The antibody covers a mostly helical surface of an ABM domain-containing protein from Acinetobacter, together with the loops beside it. This surface mixes aromatic and other nonpolar side chains with polar and charged ones.

Target sequence: MVIEQAQITVHAGQEQAFEKKFYEVSEVFRNTEGCQKFRLLRGIDHPQNYALVIQWTSKEIHEAFMQTAEFKQWFTAIKPFLAERIKMEHFERTL

Starting antibody Fv: VH: QVQLVESGGGVVRPGRSLRLSCAASGFTFSNHAMNWVRQAPGKGLEWVAYIDDDSSAKYYRDSVKGRFTISRDDSKNTLYLQMNSLRTEDTAVYYCARERSGEDSNDYNDGYLDVWGLGTTVTVSS VL: DIVMTQSPLSLSVTPGEPASISCRSSQSLLFYGIGNYLDWYLQKPGHSPQLLIYLASKRASGVPDRFSGSGSGTEYTLKISRVEAEDVGVYYCMQSLLHPYTFGQGTKLEIK

A model of the two together, with the target as the first chain:
Amino acid sequence: MVIEQAQITVHAGQEQAFEKKFYEVSEVFRNTEGCQKFRLLRGIDHPQNYALVIQWTSKEIHEAFMQTAEFKQWFTAIKPFLAERIKMEHFERTL
Amino acid sequence: QVQLVESGGGVVRPGRSLRLSCAASGFTFSNHAMNWVRQAPGKGLEWVAYIDDDSSAKYYRDSVKGRFTISRDDSKNTLYLQMNSLRTEDTAVYYCARERSGEDSNDYNDGYLDVWGLGTTVTVSS
Amino acid sequence: DIVMTQSPLSLSVTPGEPASISCRSSQSLLFYGIGNYLDWYLQKPGHSPQLLIYLASKRASGVPDRFSGSGSGTEYTLKISRVEAEDVGVYYCMQSLLHPYTFGQGTKLEIK
């Protein structure tokens, strides 16, 4: 089990539109085998910043998902909102 | 036949306004993000503004923010650029450009400008 | 903003000879599993731009196979295997990963 954290920064003033678009396309995560749960967190200190936190069965399953048409469709939907490249890292829980 | 035709250019003094139109035909306009790109005389290409297919996202280059407004009317298959407070540095040929739709392609990749109009000329001079 | 830098800014080529144009970005244009968001356009004299290459290496419809694109990350190349008279014009690279989209300065191709 691994936890992905994706740091997403959207263009100023696009926060609501991004959240709406994300909700509309988030079914891809619910429908992906090995995607156990996910959350989109909005920054309080910097509302343009978001954290997408996803629990995957394994890092290999996440990497395989990124090769799918479903992932490409998801990225195409959110790409217009990005002010910066997505920064992604994998973690293990310690506690 | 896929086609984009711009109109509304002209010669105006600084501080005045113009509205550019781009008439689209031969494709499902409402499926595509649209862009304006300009080219000053003897200069390179410069991206100006973006609007996505449902108008939920609009972006502008910094030098035109607050002065220009991009919009679309899908019932008329028309893209617009409202240009207010025009400056001499806005003098250019303005092109509208269609962004490829993921729905029309198996590769599901947008971002490139696959169809361009003929351009309309805006001259801002004192 | 992602800065795009082209070289050379002009070149003069004997017909039938190859040509090569470089484009460098200030940030990686690669997105995992999808590709490199780098496109090439040609503007022929007196015409509007036309798409040649998208996603660094894919030819647009109707573009001759003498045109090829390559590169990844921050460095990209457009090659013309045998230059023809109709290839004259200004070539632009553009990144389409992040708004604002940004172009290189352009490379003017002339026939010797």

All structures and outcomes described here come from computation, and none has been measured in an experiment. Binder residues carry H: for the heavy chain or L: for the light chain, and target residues have no prefix. Numbering runs sequentially along each chain, without an antibody numbering scheme. Each trial modifies the best design so far, the incumbent, and is compared with it.

What does H:Ala57Asn + H:Lys58Ala do in CDR-H2? H:Ala57 rests against Phe81, and H:Lys58 only grazes Gln14. Predicted binding is about the same, so the starting design stays. The asparagine keeps the Phe81 contact and the new alanine has no steady partner, which suggests that the lysine adds little.

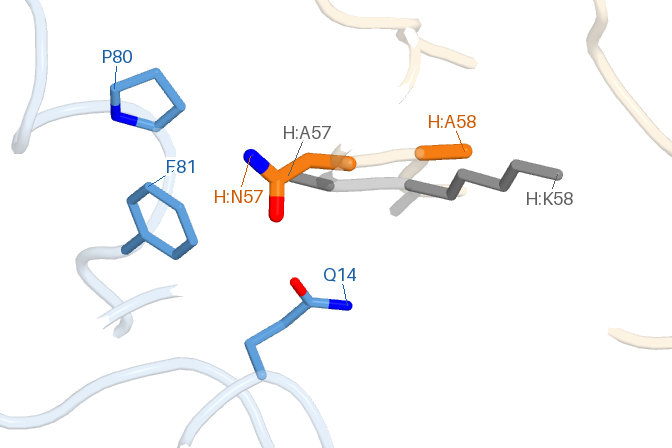
H:Ala57Asn + H:Lys58Ala, with old side chains in gray, new ones in orange, and target residues Gln14, Pro80 and Phe81 in blue. The close-ups each come from a single predicted structure, whose polar contacts are dashed; only those that persist from model to model count as bonds in the text.

How does H:Asp107Asn + L:Ser96Thr fare? H:Asp107 in CDR-H3 has no lasting target contact, while L:Ser96 in CDR-L3 makes a backbone hydrogen bond to Lys79. The pair is computed to be neutral and is not kept. H:Asn107 remains unengaged and the threonine retains the bond, probably because a backbone interaction depends little on the side chain.

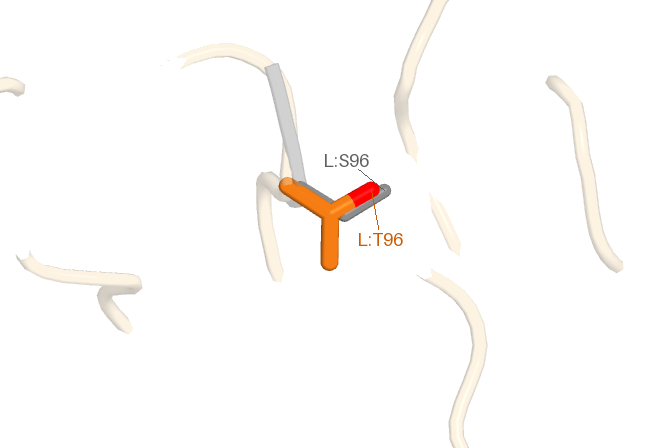
The site of L:Ser96Thr, with no target residue near enough to be drawn.

What happens when H:Tyr108Glu + L:Ser28Asp adds two acids? H:Tyr108 in CDR-H3 lies against Lys72 and Gln73, and L:Ser28 in CDR-L1 has a backbone hydrogen bond to Arg85. Predicted binding hardly changes, and the incumbent stands. The glutamate touches Ala69 instead, while the aspartate keeps the bond and also leans on Arg85. Matching nearby positive charges seems to bring no net benefit here.

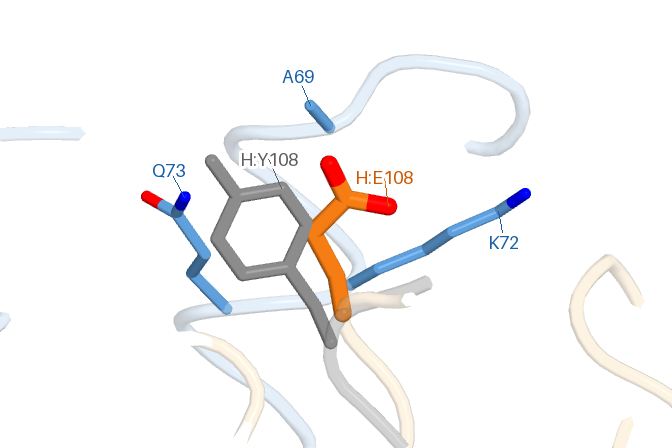
H:Tyr108Glu beside target residues Ala69, Lys72 and Gln73.

What about H:Tyr108Pro + L:Ile34Leu? The tyrosine contacts Lys72 and Gln73, and L:Ile34 in CDR-L1 sits against Phe71, Lys72 and Phe75. This trial is computed to be neutral and is set aside. Proline touches only Lys72, while leucine keeps all of the isoleucine's partners, as expected for a similar hydrophobic side chain.

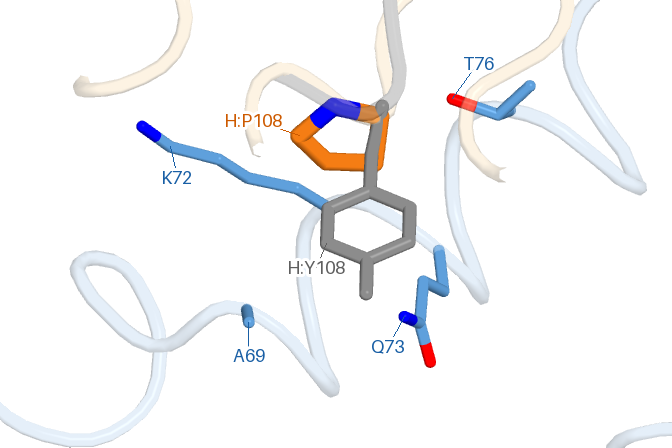
H:Tyr108Pro with target residues Ala69, Lys72, Gln73 and Thr76.

What does L:His99Tyr do on its own? This CDR-L3 histidine lightly brushes His11 and Pro80. The variant is predicted to bind more weakly and is dropped. It has no reliable modelled placement on the target, so contacts cannot explain the loss, though the larger ring may fit poorly.

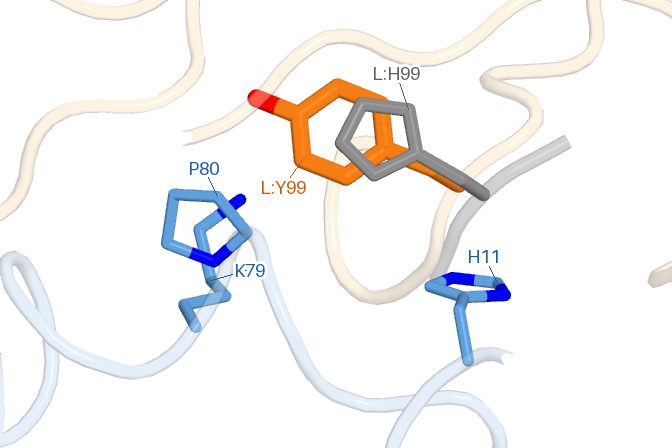
L:His99Tyr with target residues His11, Lys79 and Pro80.

How does the interface respond to H:Asp110His? The aspartate, in CDR-H3, lies against Thr76. Predicted binding is essentially unchanged, and the aspartate stays. Histidine touches the same residue, suggesting that this contact does not need a negative charge.

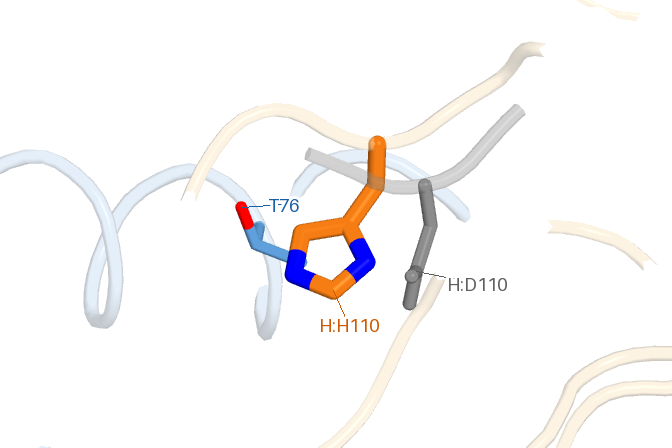
H:Asp110His next to target residue Thr76.

What follows from H:Ala57His + H:Tyr59His in CDR-H2? H:Ala57 touches Phe81, while H:Tyr59 contacts His11, Gln14 and Pro80 and hydrogen-bonds to the Pro80 backbone. The pair is computed to be unfavorable and is discarded. The modelled complex is too uncertain to show new contacts. A shorter histidine may fail to replace the tyrosine's hydrogen bond, but either substitution could be responsible.

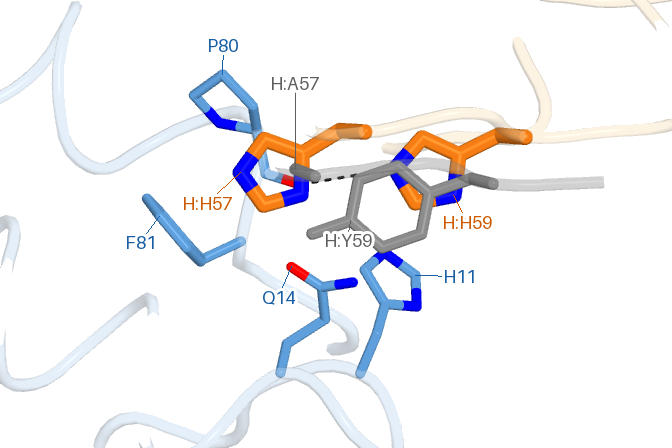
H:Ala57His + H:Tyr59His among target residues His11, Gln14, Pro80 and Phe81.

What is the effect of L:Phe31Tyr + L:Leu97Asp? L:Phe31 in CDR-L1 nestles against Phe71, Phe75 and Ile86, and L:Leu97 in CDR-L3 lies along Arg85. This design is predicted to bind more weakly, so the incumbent remains. No dependable binding geometry emerges. Placing a hydroxyl among nonpolar groups or losing the leucine's packing could be costly, and the trial cannot separate the two.

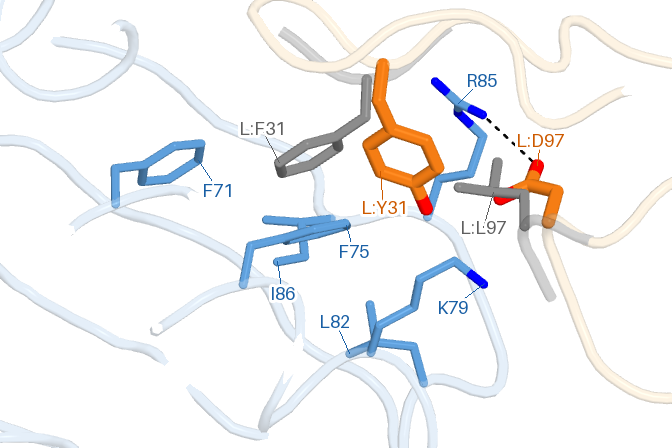
L:Phe31Tyr + L:Leu97Asp with target residues including Phe71, Phe75, Arg85 and Ile86.

How does H:Asp52Leu + L:Tyr32Pro compare? H:Asp52 in CDR-H2 has no steady partner on the target, and L:Tyr32 in CDR-L1 contacts Met66 and Met88. The variant is predicted to bind far more tightly and becomes the incumbent. The leucine settles onto Pro80 and Phe81, the proline just skims Met66 and Phe71, and H:Tyr50 loses its contact with Pro80. Covering a nonpolar patch with leucine is a plausible gain, and proline may stiffen its loop, but neither substitution is tested alone.

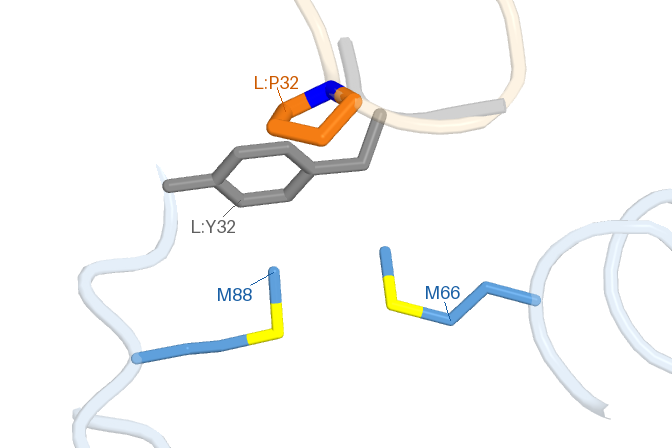
L:Tyr32Pro with target residues Met66 and Met88.

What does removing a hydroxyl with L:Tyr37Phe do? This CDR-L1 tyrosine presses against Phe75 and Lys79. The substitution is computed to be neutral and is not adopted. Phenylalanine keeps both contacts, so the ring appears to matter more than its hydroxyl.

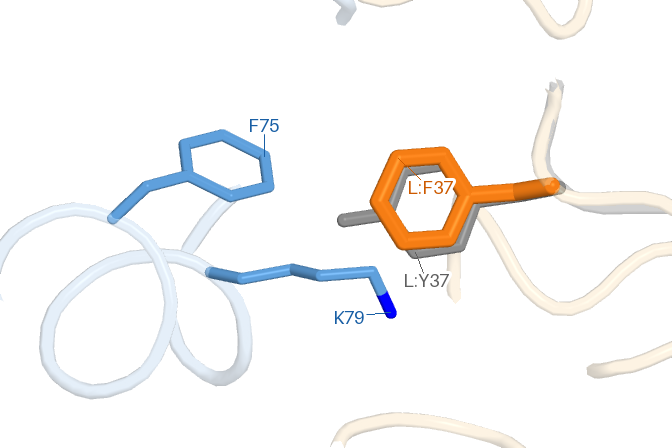
L:Tyr37Phe beside target residues Phe75 and Lys79.

What comes of H:Asn109Val + H:Asp110Thr in CDR-H3? H:Asn109 makes no persistent contact, and in this incumbent H:Asp110 only grazes Thr76 and Lys79. The pair is computed to be favorable, and both substitutions are carried forward. Threonine rests on Thr76, valine has no steady partner, and H:Ala57 regains contact with Phe81. The two beta-branched residues may shape the loop for a closer fit, although their separate contributions are unknown.

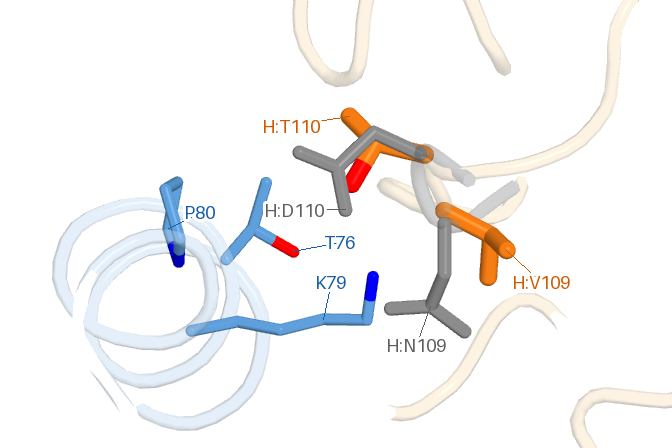
H:Asn109Val + H:Asp110Thr with target residues Thr76, Lys79 and Pro80.

How does H:Gly102His + L:Leu98Val perform? H:Gly102 in CDR-H3 scarcely reaches Thr76, while L:Leu98 in CDR-L3 lies across Leu82, Ala83 and Glu84. The design is predicted to bind more weakly and is not kept. Histidine contacts Thr76 and valine keeps the leucine's partners, but H:Leu52 loses Phe81. Added bulk at one site or shorter reach at the other may shift how the antibody sits.

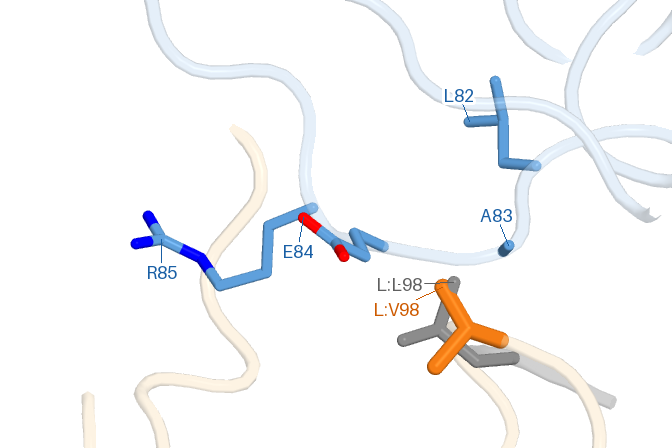
L:Leu98Val with target residues Leu82, Ala83, Glu84 and Arg85.

What do the longer side chains of H:Leu52Met + H:Thr110Gln do? H:Leu52 covers Pro80 and Phe81, and H:Thr110 touches Thr76. The combination is computed to be unfavorable, leaving the incumbent in place. Both new residues keep those partners, but H:Ala57 loses Phe81. Flexible side chains may cost more to hold still while reaching nothing new.

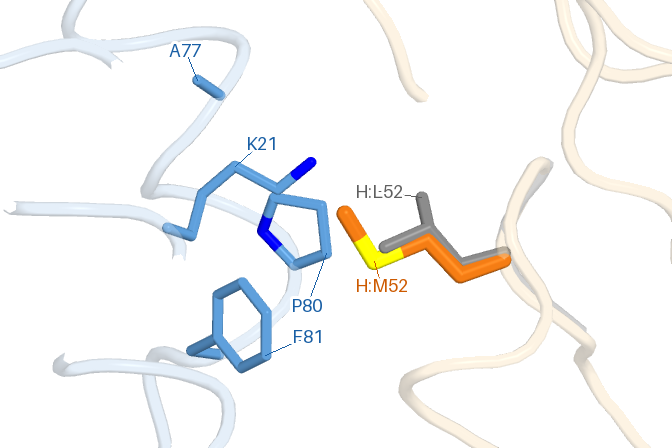
H:Leu52Met with target residues Lys21, Ala77, Pro80 and Phe81.

Where does H:Tyr108Thr + L:His99Tyr lead? H:Tyr108 now contacts Ala69, Lys72 and Gln73 and makes a backbone hydrogen bond to Thr76, while L:His99 rests on Pro80. The variant is predicted to bind far more weakly and is rejected. Threonine retains only the hydrogen bond, L:Tyr99 still touches Pro80, and L:Tyr101 gains a hydrogen bond to Lys79. L:His99Tyr probably contributes, given its earlier result alone. Lost packing at H:108 may add to the cost, although the starting design tolerates glutamate and proline there.

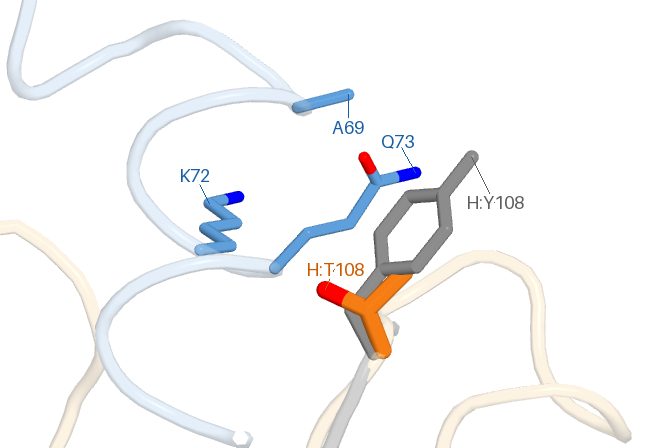
H:Tyr108Thr beside target residues Ala69, Lys72 and Gln73.

What happens with L:Phe31Gln alone? The phenylalanine sits against Phe71, Phe75 and Ile86. The substitution is computed to be favorable and joins the incumbent. Glutamine keeps only the Phe75 contact, so the contacts do not explain the gain. A slimmer, polar side chain may let CDR-L1 sit more comfortably.

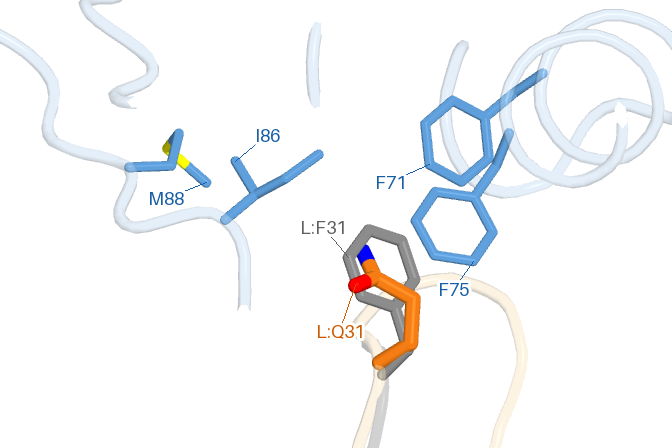
L:Phe31Gln with target residues Phe71, Phe75, Ile86 and Met88.

The best design overall carries H:Asp52Leu + H:Asn109Val + H:Asp110Thr + L:Phe31Gln + L:Tyr32Pro. It is predicted to bind far more tightly than the start, and its interface is modelled with confidence.

Its sequence: VH: QVQLVESGGGVVRPGRSLRLSCAASGFTFSNHAMNWVRQAPGKGLEWVAYILDDSSAKYYRDSVKGRFTISRDDSKNTLYLQMNSLRTEDTAVYYCARERSGEDSNDYVTGYLDVWGLGTTVTVSS VL: DIVMTQSPLSLSVTPGEPASISCRSSQSLLQPGIGNYLDWYLQKPGHSPQLLIYLASKRASGVPDRFSGSGSGTEYTLKISRVEAEDVGVYYCMQSLLHPYTFGQGTKLEIK

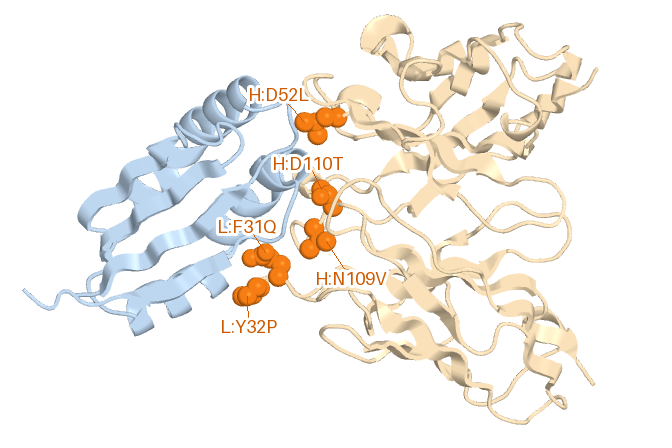
The whole final complex, with the target in pale blue, the binder in pale orange, and side chains that differ from the start as orange spheres.

On the heavy chain, the predictions favor leucine at H:52 over Pro80 and Phe81, tyrosine at H:59 bonding to the Pro80 backbone, and tyrosine at H:108 along Ala69, Lys72 and Gln73. They also favor a compact threonine at H:110 against Thr76. The support for H:Leu52 is shared with L:Pro32, and that for H:Thr110 with H:Val109.

On the light chain, they favor glutamine over phenylalanine at L:31, with an aliphatic residue at L:34 and an aromatic ring at L:37, all meeting Phe75. Leucines at L:97 and L:98 cover the target loop from Leu82 to Arg85. Backbone hydrogen bonds tie L:28 and L:30 to Arg85, and L:96 to Lys79.

The clearest thing to avoid is tyrosine at L:99. With evidence only from paired substitutions, the predictions also disfavor longer, flexible residues at H:52 and H:110, added bulk at H:102, and the tested replacements of H:Tyr59, L:Leu97 and L:Leu98. Adding acids near the target's Lys72 and Arg85 brings no predicted advantage.